The target was AHAT_33570, a YcgL domain-containing protein from Alteromonadaceae, or possibly one domain of it. The site ran from a group of strands through a loop to a helix, and the binder was an antibody Fv. All structures and outcomes here were predicted by a model, and none was measured.

Target sequence: MFCAVYKSLKKQQTYLYIEKKDDFSPVPASLLELMGAKELVMLVPKRPTKDFASVEINTLEAAFKEQGYYLQLPPPPENYLKQHLAAQAKAKND

Starting design: VH: QVQLVQSGAEVKKPGSSVKVSCKASGYTLKYHYMEWVRQAPGQGLEWMGIIIALLRYTDYNQRFKGRVTITADESTSTAYMELSSLRSEDTAVYYCARQNSEIAFALDLWGQGTLVTVSS VL: DIVMTQTPLSLSVTPGQPASISCRSSQSLLDDDDDYDLHWYLQKPGQSPQLLIYEVSKRASGVPDRFSGSGSGTDFTLKISRVEAEDVGVYYCMQSDFGLLTFGQGTKLEIK

Modelled complex:
Amino acid sequence: MFCAVYKSLKKQQTYLYIEKKDDFSPVPASLLELMGAKELVMLVPKRPTKDFASVEINTLEAAFKEQGYYLQLPPPPENYLKQHLAAQAKAKND
Amino acid sequence: QVQLVQSGAEVKKPGSSVKVSCKASGYTLKYHYMEWVRQAPGQGLEWMGIIIALLRYTDYNQRFKGRVTITADESTSTAYMELSSLRSEDTAVYYCARQNSEIAFALDLWGQGTLVTVSS
Amino acid sequence: DIVMTQTPLSLSVTPGQPASISCRSSQSLLDDDDDYDLHWYLQKPGQSPQLLIYEVSKRASGVPDRFSGSGSGTDFTLKISRVEAEDVGVYYCMQSDFGLLTFGQGTKLEIK
């Protein structure tokens, strides 16, 4: 098994990836508290004949090597990003 | 109720394309593997490809060599399989099936099938 | 690629009698977790396939206990202890290697 994926029931669009099902020992306690209750949503198998070839899989492999888990957060709100880019562009042109 | 409902039967000419839809109800499509399998008349089951929407991953049977494209739209809970450059040999019933990682990756839910007939 | 070979390809059975279907893989299906991703499906006439047995021997929900699966390594067997008229159809074994699915050729079961 490559990893197990848990959805936060408290924080929307928040997923925790760990290398061993039900083994949260690599995850900081503060992160587990922030996530609250979790639901297993997917198991990802080890693929013996083909590497995973996606940006998401490569990101997971790097995180597992570095810290033993990966926390996927929702993307930033679209309005905040638009406001930031507009302010930045305005400052440069003035 | 947990089900997969596919689009209706199609009749196509050689050289054209077909896009079959598969709508998932009663479960969250992106948390499961979706497989596409076809069955020519009187023949067995042939694997076509897989999509894992959460991981943005697709993979295909080499035999189709770029003629198959599998996609998913999470907002409508619908997966799609498009087969291009159709030949008479592509006449088959096309199935979508949920592959469930929690039961050893068995195909525990199947669509009703979509007959695609390719004839001139 | 793994090849899955079923025997027999056709089987004619008197109602109430047992039936046995063999599935052989071209290489061991044992994974790194000492598990087998080997499954059995029944396709009744005019219907989609349905899951019967998963992970060699586990019955899917609603499957009668007259169906049983066994095997290891490269050799797997589906047994029906007492065949009934509703068991008519084509039986397939399948292995999964992540996105690679390989089906056996199918075994057609008919009532004699």

Binder residues are marked heavy or light, and unmarked residues belong to the target. Numbering is sequential along each chain, not by an antibody scheme. Each round made two changes to the template, meaning the best design up to that point.

## Round 1

Heavy Tyr31, which lay against Lys7, Tyr15 and Val41 and hydrogen-bonded to Tyr15, went to Leu. Light Phe98, resting on Pro45, Arg47 and Phe52, went to Met. The pair was predicted to be severely damaging. No reliable complex emerged, though losing two aromatic rings plausibly weakened both ends of the site.

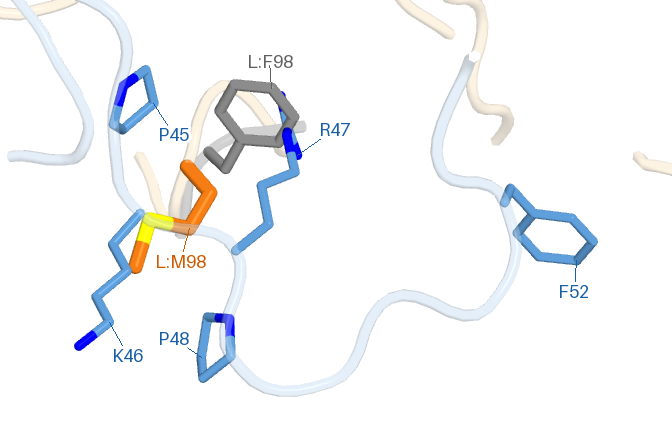
Light Phe98 to Met near Pro45, Arg47 and Phe52, with the old side chain gray, the new one orange and target residues blue. Only one of the repeated predictions is pictured each time, with dashes for its possible hydrogen bonds; some don't hold up in repeat predictions, and the text doesn't count them.

## Round 2

The changes were heavy Tyr33 to Asn and light Asp32 to Phe. The tyrosine had covered Met42 and Pro45 and hydrogen-bonded to the Leu43 backbone, while the aspartate only grazed Lys46. This was predicted to be highly damaging. The binder could not be placed with confidence, leaving the cause unclear.

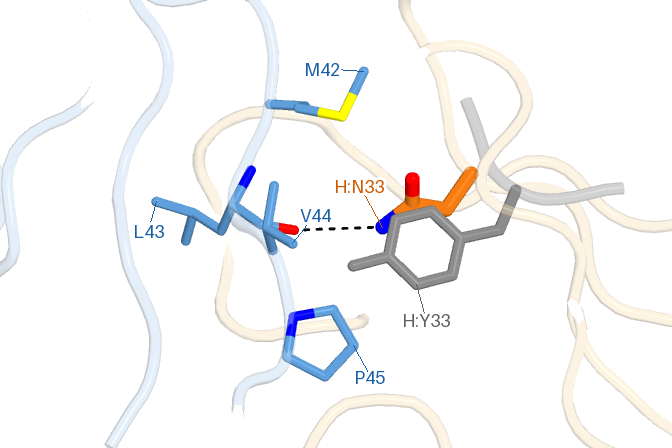
Heavy Tyr33 to Asn beside Met42, Leu43 and Pro45.

## Round 3

Heavy Tyr31 to Phe removed the hydroxyl from the ring facing Lys7, Tyr15 and Val41, and heavy Glu102 to Arg replaced a residue that scarcely reached Leu40. Together they were predicted to be advantageous, and both entered the template.

Heavy Phe31 still met Tyr15 and Val41, without the hydrogen bond or the Lys7 contact. Heavy Arg102 lay along Leu40 and hydrogen-bonded to its backbone, and heavy Leu54 reached Val5. Arginine can donate to a backbone carbonyl where glutamate cannot, but either change could have supplied the gain.

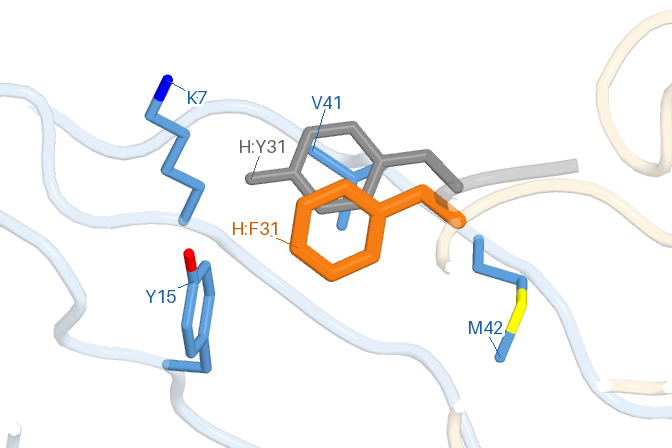
Heavy Tyr31 to Phe beside Lys7, Tyr15 and Val41.

## Round 4

Heavy Tyr33 to Ser shrank a residue that touched Met42 and bonded to the Leu43 backbone. Light Leu100 to Pro altered one with no consistent target contact. The combination was predicted to be strongly advantageous and became the new template.

Heavy Ser33 only brushed Met42 and Pro45, while light Pro100 met Thr49. Heavy Glu35 gained a salt bridge to Arg47, heavy Ile52 moved from Met42 to Val44 and Pro45, and heavy Leu54 left Val5 and Met42. Removing the ring may have let the target loop settle closer, and proline may have stiffened CDR-L3.

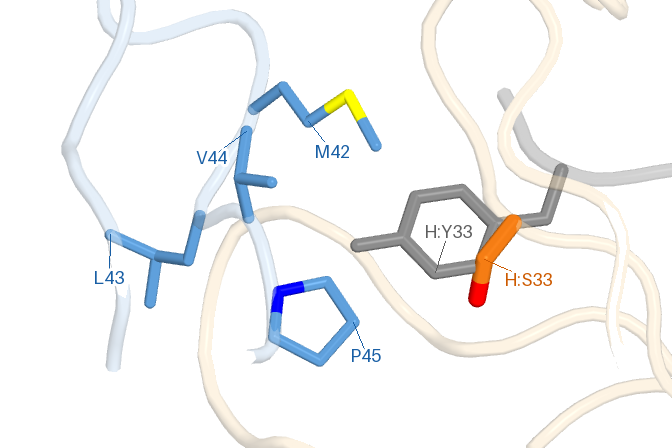
Heavy Tyr33 to Ser along the stretch from Met42 to Pro45.

## Round 5

Heavy Phe31, seated on Tyr15 and Val41, went to Leu, and heavy Arg102, bonded to the Leu40 backbone, went to Asn. The prediction was strongly damaging. Leucine kept both neighbours, but asparagine lost the bond, and heavy Leu55 left Phe2. Leucine may have fitted against Tyr15 less well than a flat ring.

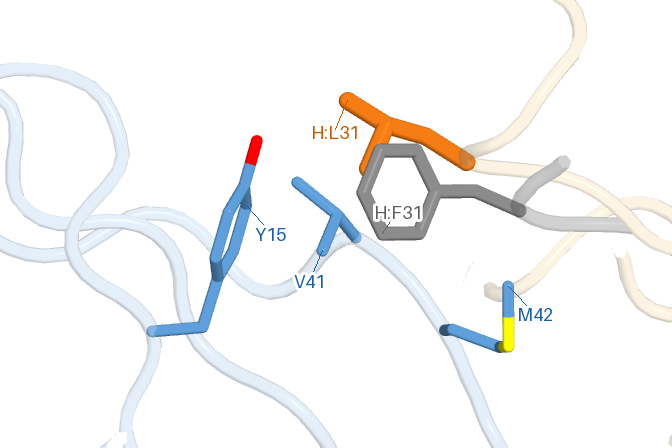
Heavy Phe31 to Leu beside Tyr15, Val41 and Met42.

## Round 6

Heavy Tyr57 to Thr replaced a ring lying on Phe52 and Ile57, and heavy Arg102 to Leu replaced the partner of the Leu40 backbone. These changes were predicted to be very damaging. Threonine retained both contacts and leucine touched Leu40 and Leu43, but heavy Thr58 lost its hydrogen bond to Lys50, as did heavy Asp59 to the Thr49 backbone. The ring may have helped align CDR-H2 with that loop.

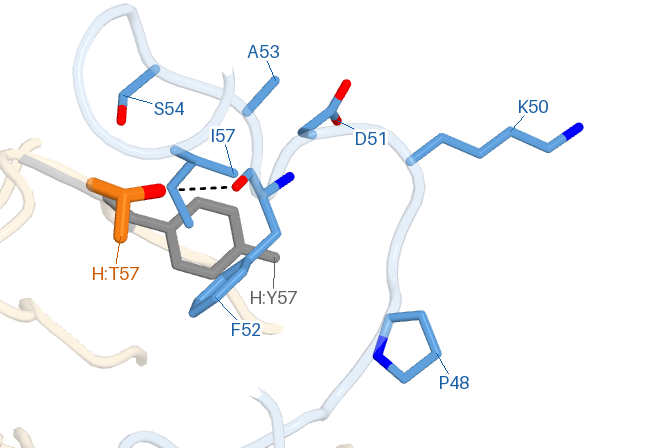
Heavy Tyr57 to Thr near Lys50, Phe52 and Ile57.

## Round 7

Heavy Ser33 to Thr and light Gly99 to Lys enlarged two small residues, the first skimming Met42 and Pro45, the second Arg47, Pro48 and Thr49. The result was predicted to be severely damaging. Threonine pressed on Pro45 and lysine on Pro48, while the same two CDR-H2 hydrogen bonds disappeared. Added bulk may have displaced the target loop.

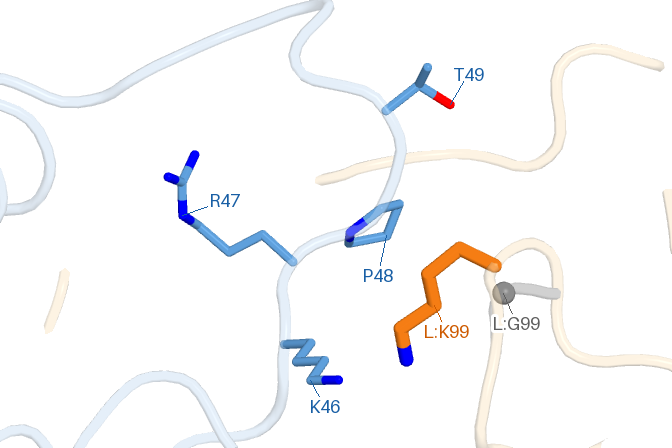
Light Gly99 to Lys beside Arg47, Pro48 and Thr49.

## Round 8

Heavy His32, in marginal contact with Met42, went to Tyr. Heavy Asp59, which touched Thr49 and Lys50 and bonded to both the backbone and side chain of Thr49, went to Glu. A strongly damaging effect was predicted.

The tyrosine stayed marginal. Heavy Glu59 left Thr49 for a salt bridge with Arg47, and heavy Glu35 lost its own. The extra methylene probably carried the carboxylate beyond its old partner and into competition for the arginine.

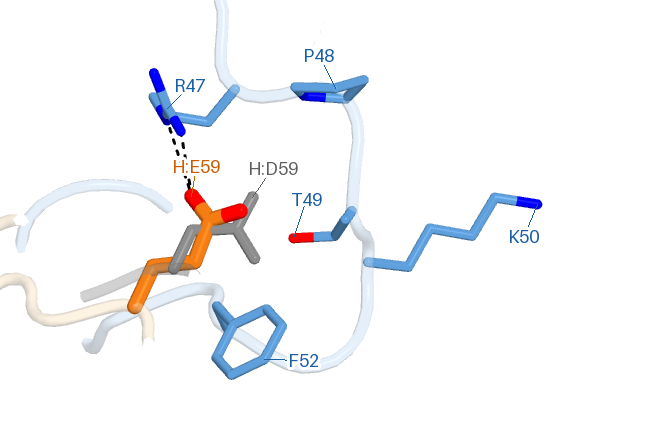
Heavy Asp59 to Glu near Arg47, Thr49 and Lys50.

## Round 9

Heavy Leu55 to Lys changed a residue nestled against Phe2 and Ile57, its backbone bonded to Ser54. Heavy Arg102 to Glu reversed the charge beside Leu40. The pair was predicted to be highly damaging, and no dependable pose was found. A charge in the hydrophobic patch was a plausible cause.

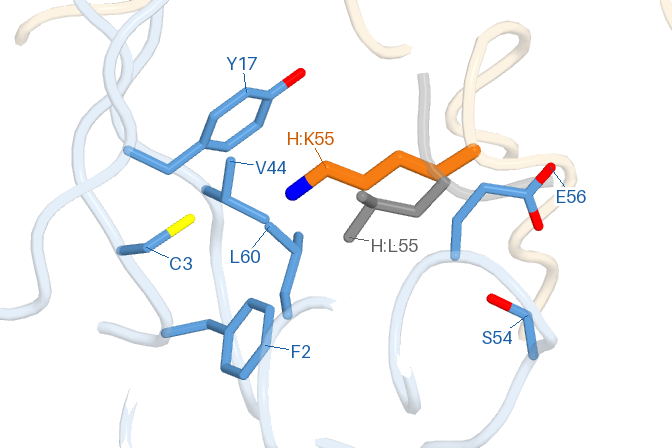
Heavy Leu55 to Lys near Phe2, Val44, Ser54 and Leu60, with the variant overlaid on the template's pose.

## Round 10

Heavy Phe31 to Tyr restored the hydroxyl beside Tyr15 and Val41, and light Ser96 to Asn enlarged a residue just reaching Arg47. Together they were predicted to be very damaging. The Tyr15 hydrogen bond returned, but the binder shifted, light Asn96 had no stable contact, and the salt bridge from heavy Glu35 to Arg47 broke. Either change could have driven the shift.

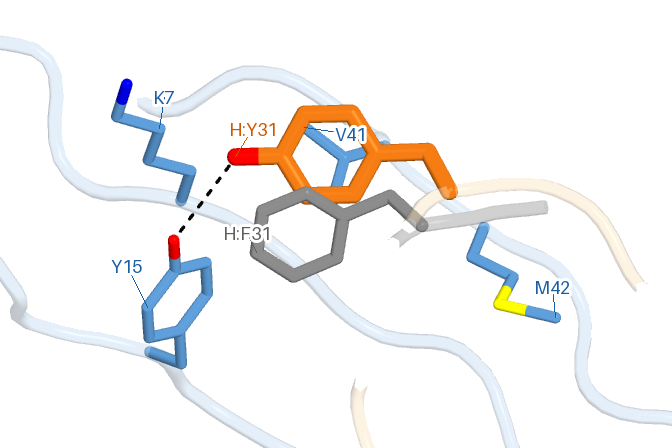
Heavy Phe31 to Tyr beside Lys7, Tyr15 and Val41.

## Round 11

Heavy Gln99, which rested on Pro45, went to Ser, and heavy Arg102, bonded to the Leu40 backbone, went to Glu. This was predicted to be tolerated, with about the same standing, and the template was kept.

Serine grazed Arg47 and glutamate made no lasting contact, while heavy Leu54 reached Val5 and heavy Leu55 reached Leu60. The arginine thus seemed dispensable, at least here, which cast more suspicion on the accompanying changes in rounds 5, 6 and 9.

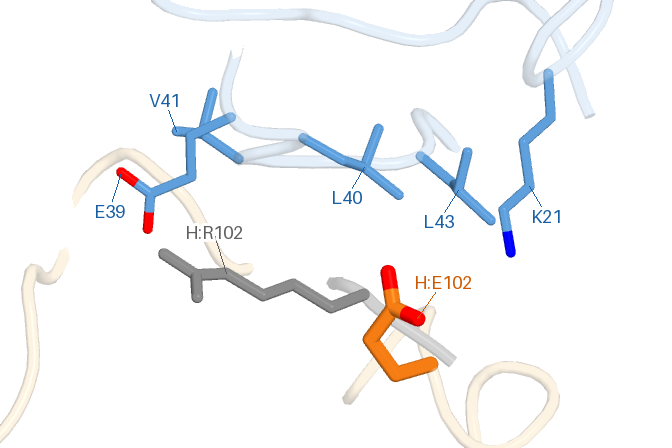
Heavy Arg102 to Glu near Lys21, Glu39 and Leu40.

## Round 12

Heavy Ile50 to Gln altered a residue at the fringe of Pro45 and Arg47. Heavy Ser101 to Lys altered one that touched Met42 and paired backbone to backbone with Leu43. The outcome was predicted to be severely damaging. Lysine lay on Val41 without that pairing, glutamine brushed Pro45 and Pro48, and heavy Glu35 lost Arg47. The long lysine may have pried CDR-H3 off the strand, or glutamine may have disturbed the salt bridge.

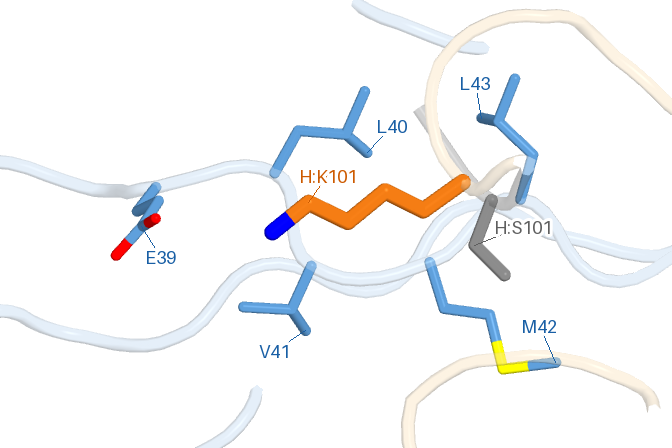
Heavy Ser101 to Lys beside Val41, Met42 and Leu43.

## Round 13

Heavy Tyr57 to Ala removed the ring from Phe52 and Ile57, and light Gly99 to Ile added bulk beside Arg47, Pro48 and Thr49. Prediction marked the pair as strongly damaging. Alanine kept only Phe52, isoleucine hardly met Pro48, and heavy Thr58 lost its bond to Lys50. As in rounds 6 and 7, lost support or crowding may have unseated the loop.

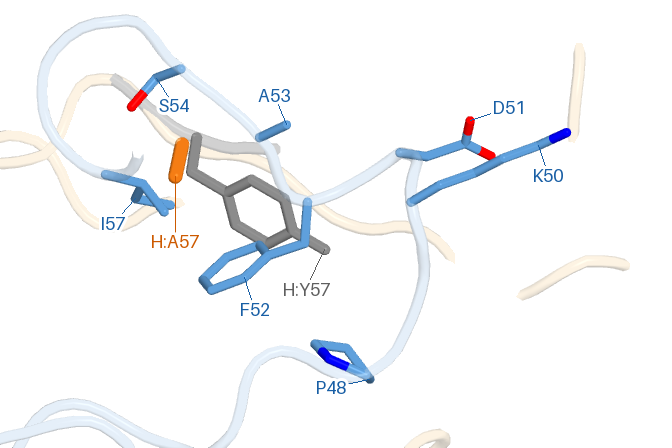
Heavy Tyr57 to Ala near Lys50, Phe52 and Ile57.

## Round 14

Heavy Arg102, the partner of Leu40, went to Trp, and light Gly99, skimming Arg47 through Thr49, went to Glu. The changes were predicted to be highly damaging. Tryptophan covered Leu40 and Leu43, but glutamate only grazed Arg47, and heavy Leu55 and heavy Tyr57 lost Phe2 and Phe52 respectively. Basic, hydrophobic and acidic replacements of light Gly99 had all accompanied large losses, suggesting a need for glycine's size or flexibility.

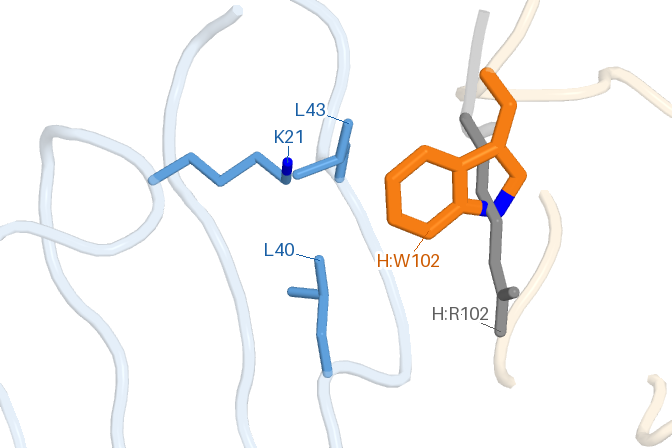
Heavy Arg102 to Trp near Lys21, Leu40 and Leu43, with the template overlaid on the variant's pose.

## Round 15

Heavy Ser101 to Gly trimmed the residue touching Met42 and paired with Leu43, and light Leu101 to Ile reshaped one lying against Arg47. This was predicted to be damaging, though less than the earlier losses. Glycine kept the backbone bond but lost Met42, and isoleucine no longer held Arg47. Either loss of packing could have been responsible.

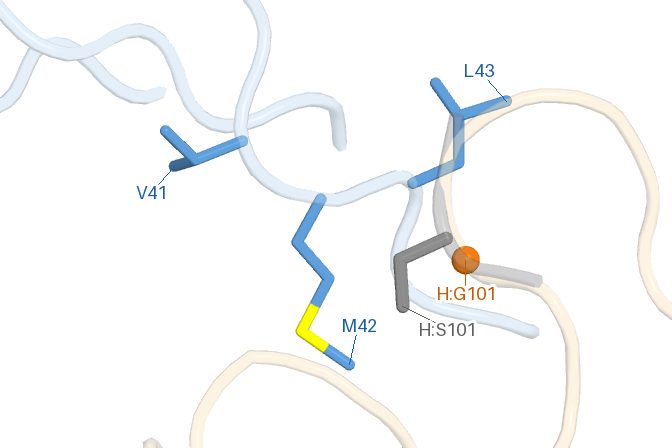
Heavy Ser101 to Gly beside Val41, Met42 and Leu43.

## The best design

The round 4 template was best overall, with a confidently modelled interface and a large predicted advantage over the start. It carried heavy Tyr31 to Phe, heavy Tyr33 to Ser, heavy Glu102 to Arg and light Leu100 to Pro.

Final design: VH: QVQLVQSGAEVKKPGSSVKVSCKASGYTLKFHSMEWVRQAPGQGLEWMGIIIALLRYTDYNQRFKGRVTITADESTSTAYMELSSLRSEDTAVYYCARQNSRIAFALDLWGQGTLVTVSS VL: DIVMTQTPLSLSVTPGQPASISCRSSQSLLDDDDDYDLHWYLQKPGQSPQLLIYEVSKRASGVPDRFSGSGSGTDFTLKISRVEAEDVGVYYCMQSDFGPLTFGQGTKLEIK

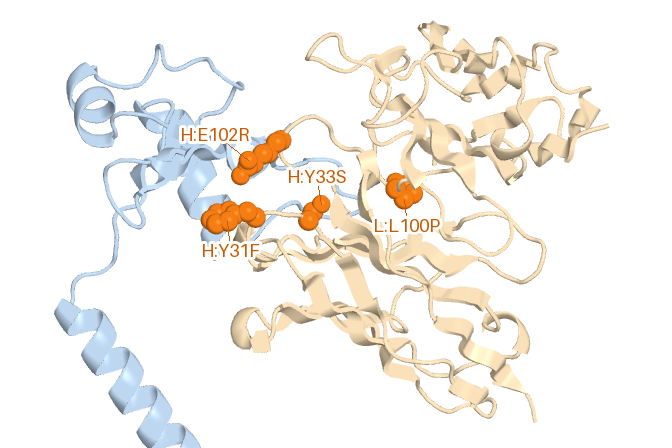
The whole final complex, with the target pale blue, the binder pale orange and side chains differing from the start as orange spheres.

## What the target wanted

Because changes came in pairs, preferences at single positions remained inferences. Along the strands, the predictions favored heavy Phe31 against Tyr15 and Val41, and a small heavy Ser101 paired with the Leu43 backbone. Toward the helix, they favored hydrophobic heavy Leu55 and aromatic heavy Tyr57 over Phe2, Phe52 and Ile57. Heavy Ile52 and heavy Phe105 covered Val44 and Pro45, and heavy Arg56 formed a salt bridge to Glu56, though these were never varied.

At the loop, the predictions favored a close fit, with small heavy Ser33 and light Gly99, light Pro100 and the short acid heavy Asp59 at Thr49, and heavy Glu35 and light Leu101 holding Arg47. Heavy Gln99 and heavy Arg102 appeared more negotiable. The predictions argued against a side chain at light position 99, a charge at heavy 55, longer residues at heavy 59 or 101, and loss of the rings at heavy 31 or 57.